Researcher: The surface this binder covers is a pair of strands near the two ends of a mammalian galectin chain, along with the adjoining loops.

The target is MSGKFEIMNMDVKMGTTLKIKGKIADCADGFVINLGQGTDKLNLHFNPRFNESTIVCNTWDGNCWGQEQRDSHMCFRPGSEVKLLMTFENNEFKVKMPDGHQLTFPNRLGHNHLSYLSVQGGFSISSFKLEER

The starting binder is MSFEIVFKENDDKVEFTLSGPSVVIVLRFEIGDFVIELQIEPNDDDDDSYYEYKFRVYRPGDEDEYVIEGEKFKNEKEAKKFRKKLLKFIRENS

Computed backbone of the complex, before any changes:
Amino acid sequence: MSGKFEIMNMDVKMGTTLKIKGKIADCADGFVINLGQGTDKLNLHFNPRFNESTIVCNTWDGNCWGQEQRDSHMCFRPGSEVKLLMTFENNEFKVKMPDGHQLTFPNRLGHNHLSYLSVQGGFSISSFKLEER
Amino acid sequence: MSFEIVFKENDDKVEFTLSGPSVVIVLRFEIGDFVIELQIEPNDDDDDSYYEYKFRVYRPGDEDEYVIEGEKFKNEKEAKKFRKKLLKFIRENS
Repeated sequence: MSGKFEIMNMDVKMGTTLKIKGKIADCADGFVINLGQGTDKLNLHFNPRFNESTIVCNTWDGNCWGQEQRDSHMCFRPGSEVKLLMTFENNEFKVKMPDGHQLTFPNRLGHNHLSYLSVQGGFSISSFKLEER
Repeated sequence: MSFEIVFKENDDKVEFTLSGPSVVIVLRFEIGDFVIELQIEPNDDDDDSYYEYKFRVYRPGDEDEYVIEGEKFKNEKEAKKFRKKLLKFIRENS
């Protein structure tokens, strides 16, 4: 799959783990996974950027991006297959990387559920699974 | 809520696995010059509980002008067969 992938009308509750598998394109500059309420409110914007060798996380509140959180632990590379675990719990997100590294990001908007996911950029999703606690 | 969606693009197999929600979920894929929408509805008709699958294919900006609209399917296997037809259509018209 290439291009944008979206899931709408989810009801992801606290304690849920999202398991996302896919492949990074050979010529990718990065990719984006968004979790939120819809296109207008993104609780987590997860953006590995290969050109910067940095994972950039942020929040979109409908008007503005918040403060960037940057993680220099780049375990993603073009052309590789990827397995990500994203856990929504305790007013934060935990993202577990393929190599075991874990990133946390606060749930700044404070919603207690998520209804929206999108995947775009150089990442072709191959499977998506929700597991509640 | 628990559901799983599996896509296997390297062969003719497409797998969707869904368990859980009592709400309508919409999946949207942008491929080439087209958008594919897959709507998954729970249905509790008669003695059976099942999910209905409906596909819509359109060009970006023409959401009301479907190029292809699939029938509702009662099972994931039939929906996967139809998705294969959609992918073939997109390949031939892109």

How do they meet?

Modeller: All structures and outcomes here are computed, not measured. The binder's first strand forms backbone hydrogen bonds with target Ser126, Phe128 and Leu130, and its third strand with target Glu6 and Met8.

Researcher: Is there any binding penalty from F7Q, in the first strand?

Modeller: Yes, a penalty is predicted. Binder Phe7 rests against target Met1, Phe5, Ile125 and Ser126, and with glutamine the complex has no reliable arrangement. A polar amide probably suits this largely hydrophobic patch poorly. The starting design remains the baseline.

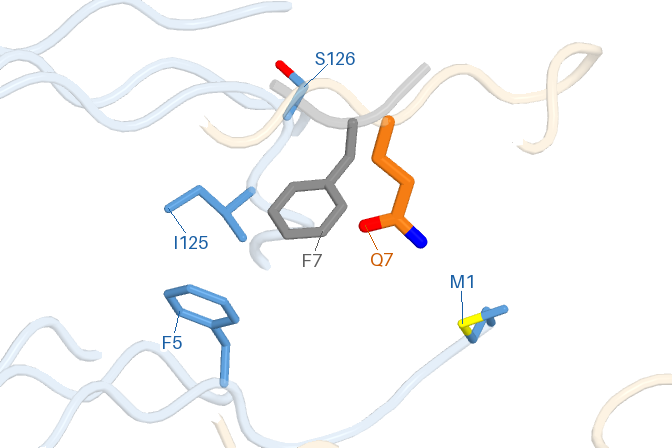
F7Q beside target Met1, Phe5, Ile125 and Ser126, with the old side chain gray, the new one orange and target residues blue. Here and below, any dashes link polar atoms that lie close in one sampled model; the text follows the consensus of the predictions, so the two can differ.

Researcher: How should the design with S2D, E9K and F29Y rank against the baseline?

Modeller: Below it in predicted binding. Binder Ser2 and loop residue Glu9 hydrogen-bond to the backbones of target Leu130 and Met1 respectively, while third-strand Phe29 touches target Met1 and Phe5. The mutations add a charge, reverse another and put a hydroxyl near nonpolar groups, but the new placement is too uncertain to say which matters.

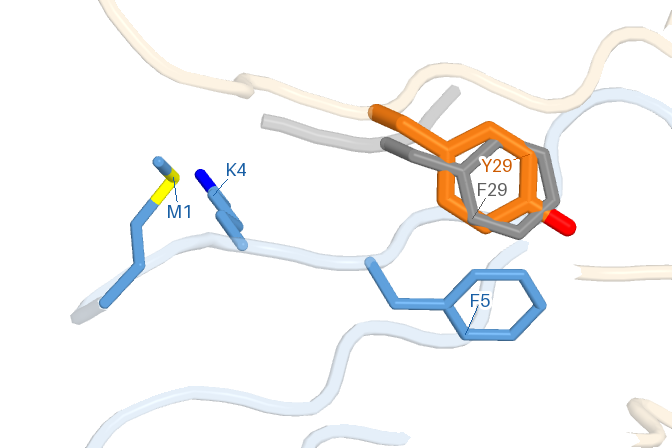
F29Y with target Met1, Lys4 and Phe5.

Researcher: Characterise the outcome of I5Q, E9L and V26Y.

Modeller: Predicted binding is impaired. Binder Ile5 pairs with target Phe128, and Val26 pairs with and leans on target Met8. Both β-branched residues favor strands, so replacing them may loosen the pairing, and Leu9 lacks glutamate's hydrogen-bonding group. No clear complex emerges to separate these effects.

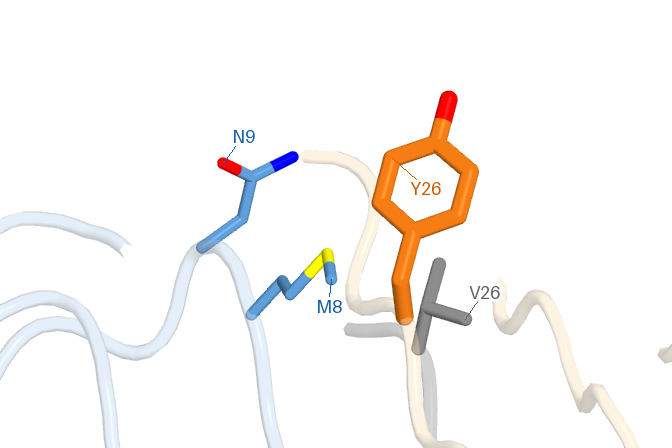
V26Y with target Met8 and Asn9.

Researcher: Do F3L, I5R, E9D and L27M carry a penalty?

Modeller: A large one is predicted. In the baseline, binder Phe3 lies against target Phe128 and Leu130, and Leu27 against target Ile7. Arg5 could bring a charge into these nonpolar surroundings, though with four mutations and no dependable docking, that is only a guess.

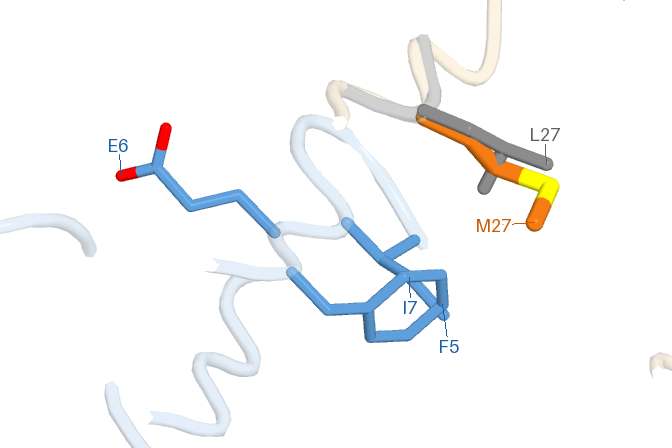
L27M with target Phe5, Glu6 and Ile7.

Researcher: Where does L18V, in the second strand, rank?

Modeller: Above the baseline in predicted binding, so it is carried forward. Neither leucine nor valine keeps a stable contact with the target, and the contacts don't explain the gain. Valine's preference for strands might help the binder's own sheet.

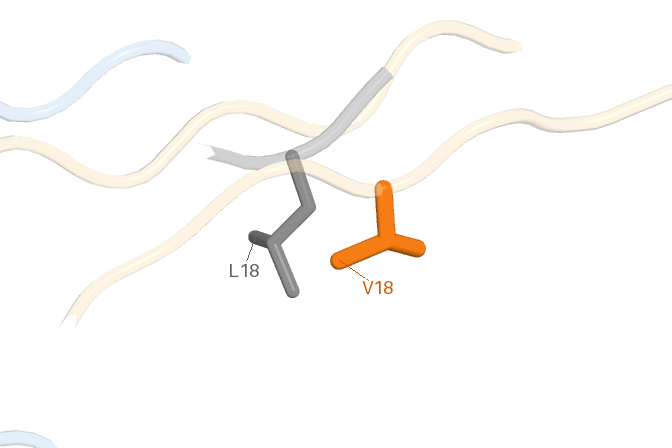
L18V, with no target residue near enough to be drawn.

Researcher: What is the outcome of adding E4R, E9H, F29L and E30Q?

Modeller: Binding is expected to be severely impaired, and the binder finds no settled position. Its Glu4 lies against target Lys129, so arginine would set like charges together. The design also alters both Glu9 and Phe29 beside target Met1, as well as Glu30, which only grazes target Ser2 to Lys4. The blame can't be divided.

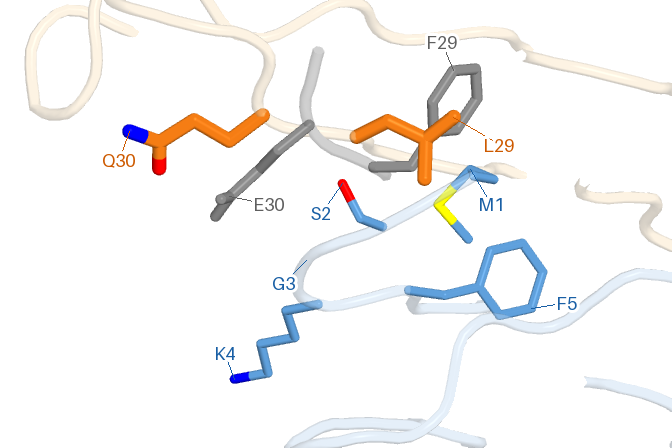
F29L and E30Q beside target Met1 through Phe5.

Researcher: Any penalty from S2W, E4K, V24T and R28H?

Modeller: Yes, a heavy one in the prediction, with no trustworthy placement. Binder Arg28 forms a salt bridge with target Glu6 and touches target Met8, and a shorter, mostly neutral histidine is unlikely to do the same. A positive charge also arrives by target Lys129 again. The baseline contacts at the other two positions are modest: binder Ser2 now just brushes target Leu130, and Val24 bonds to target Asn9 through its backbone.

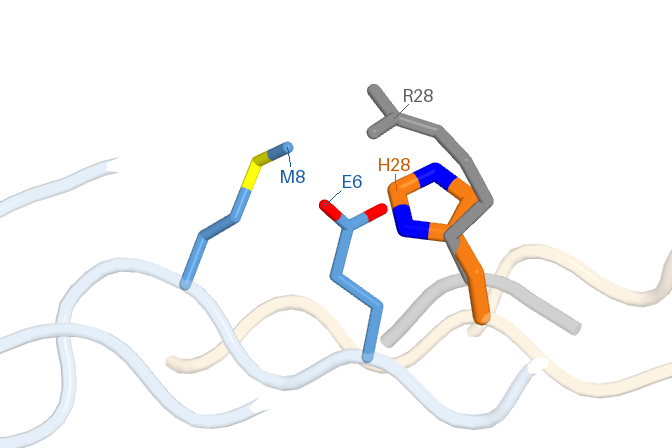
R28H with target Glu6 and Met8.

Researcher: How do S2R, I5L, V6I and F7L rank together?

Modeller: Below the baseline for predicted binding. The backbone bonds at binder positions 5 and 7 survive, but Leu7 loses Phe7's contact with target Ile125, and Leu5 leans on target Phe5 instead of Phe128. Positions 2 and 6 stay marginal. Leucine may underfill the ring's space, although this design doesn't isolate that.

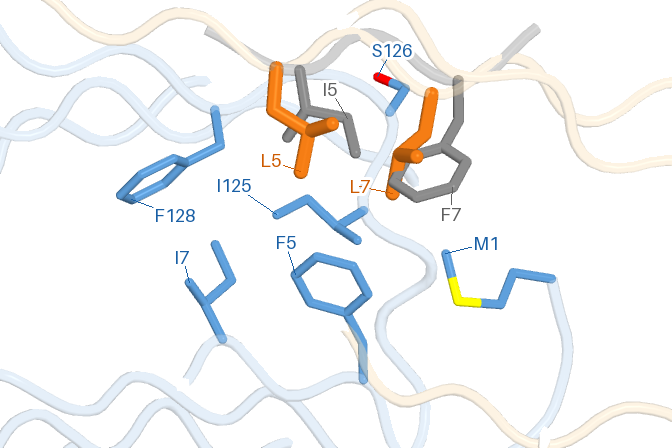
F7L and I5L among target Met1, Phe5, Ile7, Ile125, Ser126 and Phe128.

Researcher: Characterise I25V, in the third strand.

Modeller: Predicted binding is essentially unchanged, and the baseline keeps Ile25. Either side chain only skims target Met8 and Asn9, so the lost methyl group apparently contributes little.

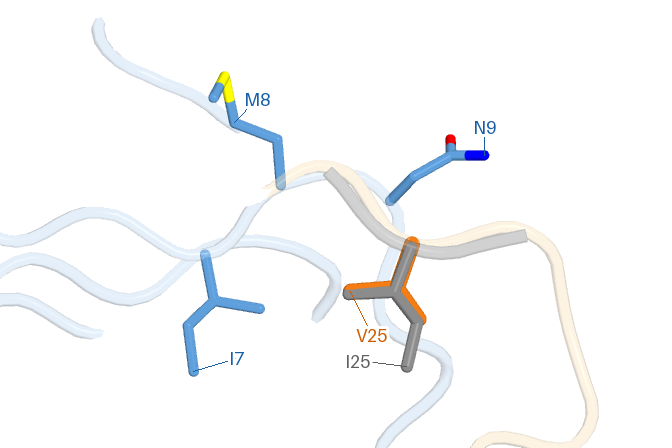
I25V with target Ile7, Met8 and Asn9.

Researcher: Does F7Y come at a cost?

Modeller: The prediction says it does. Tyr7 keeps the backbone bond to target Ser126 and the contact with Ile125, but no longer nestles against target Met1, Phe5 or Ser126. Binder Glu9 and Phe29 also lose their hydrogen bond and packing, respectively, with target Met1. Together with the glutamine and leucine designs, this suggests the patch prefers a full, wholly nonpolar ring.

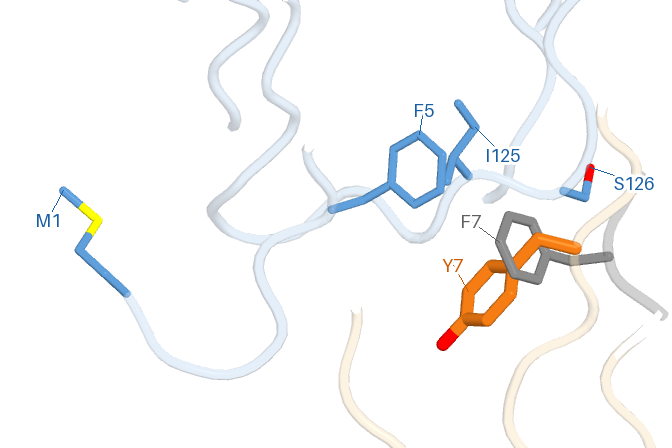
F7Y with target Met1, Phe5, Ile125 and Ser126.

Researcher: Where would you rank E4Q?

Modeller: Under the baseline in modelled binding. Binder Gln4 still lies against target Lys129, so the likely loss is the attraction between opposite charges.

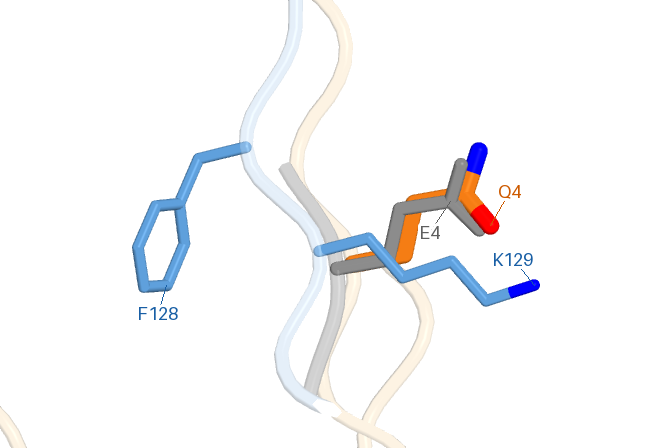
E4Q with target Phe128 and Lys129.

Researcher: And the outcome of E4K alone?

Modeller: Predicted binding is greatly impaired, and the complex is no longer well defined. Repulsion from target Lys129 would explain why lysine does more harm than neutral glutamine. This mutation could account for much of the drop in the earlier design containing it.

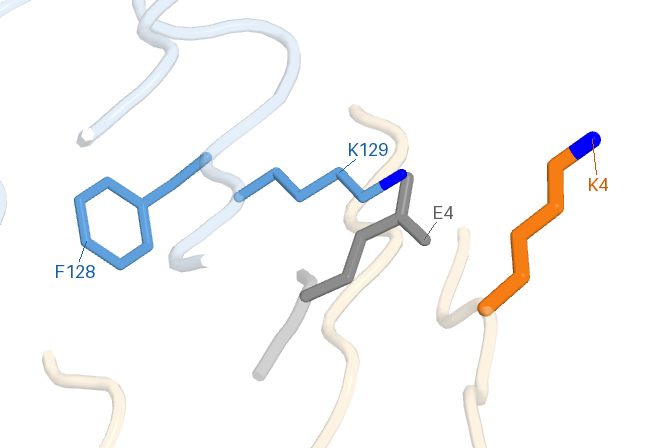
E4K with target Phe128 and Lys129.

Researcher: Is there a penalty for E4D?

Modeller: Yes, one is predicted. Aspartate keeps the charge but is a carbon shorter, and it holds no lasting contact with target Lys129. Binder Ile5, Phe7 and Phe29 also lose packing against target Phe128, Ser126 and Met1 respectively. Reach, or aspartate's poor fit in strands, seems to matter too.

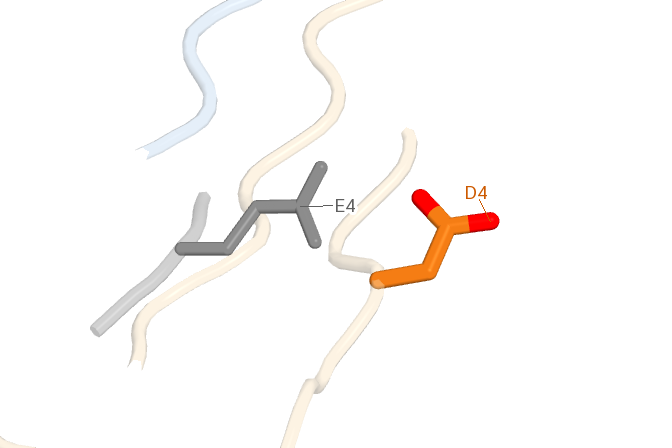
E4D, with no target residue near enough to be drawn.

Researcher: How should F3T, E4D, V26A and E30T rank?

Modeller: Below the baseline, by prediction. Binder Asp4 does reach target Lys129 here, Ala26 keeps its contacts with target Met8, and Thr30 remains peripheral. But Thr3 touches target Leu130 in place of the Ile7 and Phe128 that Phe3 covers. Binder Leu27 gains target Phe5, while Phe7 loses some packing and Glu9 its bond to target Met1. Smaller side chains may bury less surface, though E4D is already unfavorable alone.

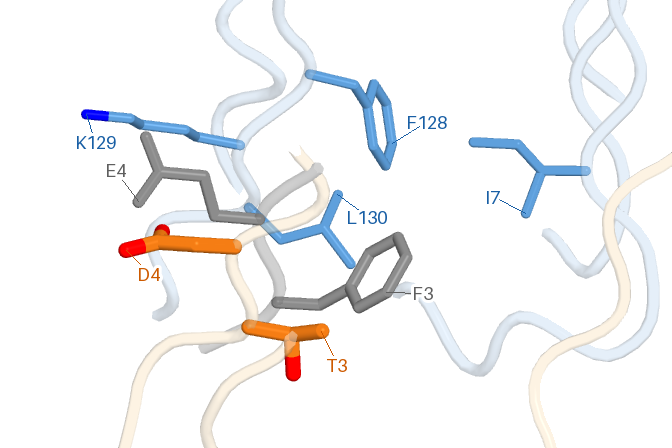
F3T and E4D with target Ile7, Phe128, Lys129 and Leu130.

Researcher: Characterise F3I, V14F, I25M and F29L.

Modeller: Predicted binding is greatly improved, and this becomes the baseline. Binder Met25 reaches target Ile7 and Met10, plausibly because it is longer and more flexible than isoleucine or valine. Ile3 shifts onto target Leu130 and keeps its backbone bond there. Leu29 touches target Ser2 and Phe5, and binder Glu30 gains backbone bonds to target Gly3 and Lys4, extending the pairing. Binder Phe7 loses target Met1, and second-strand Phe14, like the valine it replaces, has no regular target contact. No single mutation can take the credit.

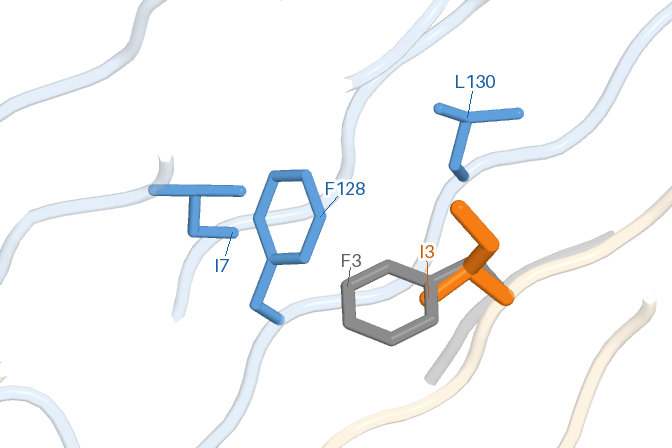
F3I with target Ile7, Phe128 and Leu130.

Researcher: Any penalty from E4M, L27I and L29F?

Modeller: None; a gain is predicted, and all three are kept. Binder Ile27 touches target Phe5 as well as Ile7, and its branching suits a strand. Binder Ile5 gains target Phe5, Met25 gains target Asn9, and the binder's Met1 adds a backbone bond to target Glu132. However, the restored Phe29 makes only glancing contact, and Glu30 loses its new backbone bonds. Met4 leaves target Lys129 and just grazes Phe128, so a negative charge there is not essential in this setting. Better hydrophobic packing may outweigh those losses, but the mutations aren't separated.

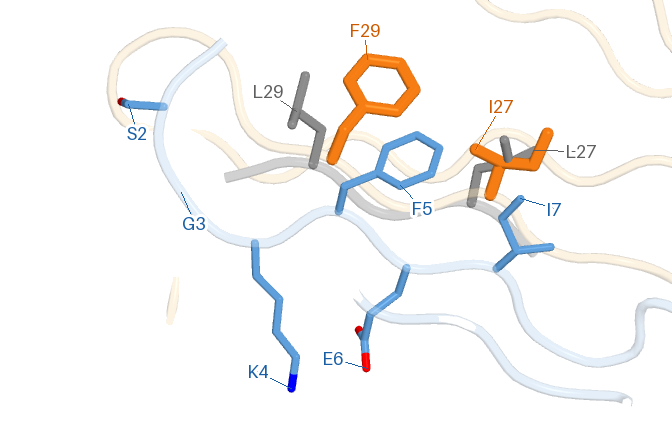
L27I and L29F beside target Ser2 through Ile7.

Researcher: Which design is best overall?

Modeller: That last one, which has a confidently modelled interface and far better predicted binding than the start. It carries F3I, E4M, V14F, L18V, I25M and L27I.

Its sequence is MSIMIVFKENDDKFEFTVSGPSVVMVIRFEIGDFVIELQIEPNDDDDDSYYEYKFRVYRPGDEDEYVIEGEKFKNEKEAKKFRKKLLKFIRENS

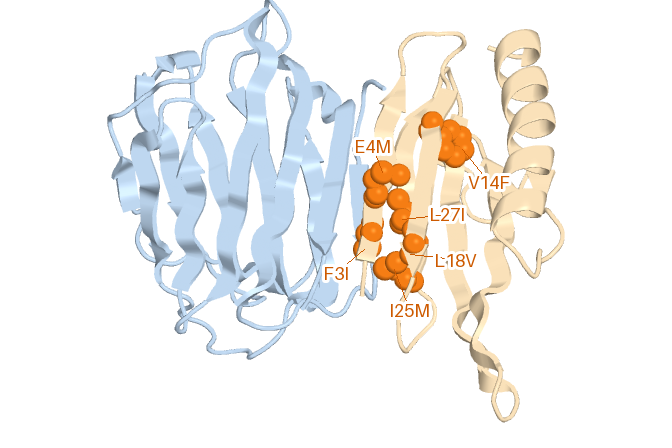
The final complex, with the target pale blue, the binder pale orange and side chains that differ from the start as orange spheres.

Researcher: What does this target want from a binder?

Modeller: The predictions favor two paired strands: binder positions 3, 5 and 7 bonded to target Leu130, Phe128 and Ser126, and positions 26 and 28 to target Met8 and Glu6. Hydrophobic side chains cover the surface between them. The clearest preference is Phe7, against target Phe5 and Ile125. Isoleucines at 3, 5 and 27 and a long Met25 reaching target Ile7 and Met10 are supported only in combination. Arg28 supplies a salt bridge to target Glu6, and Val18 helps from outside the interface.

The predictions argue against glutamine or tyrosine at binder position 7, and especially against a positive charge at position 4, beside target Lys129. Glutamate outperforms glutamine and aspartate there, while methionine works in the final combination.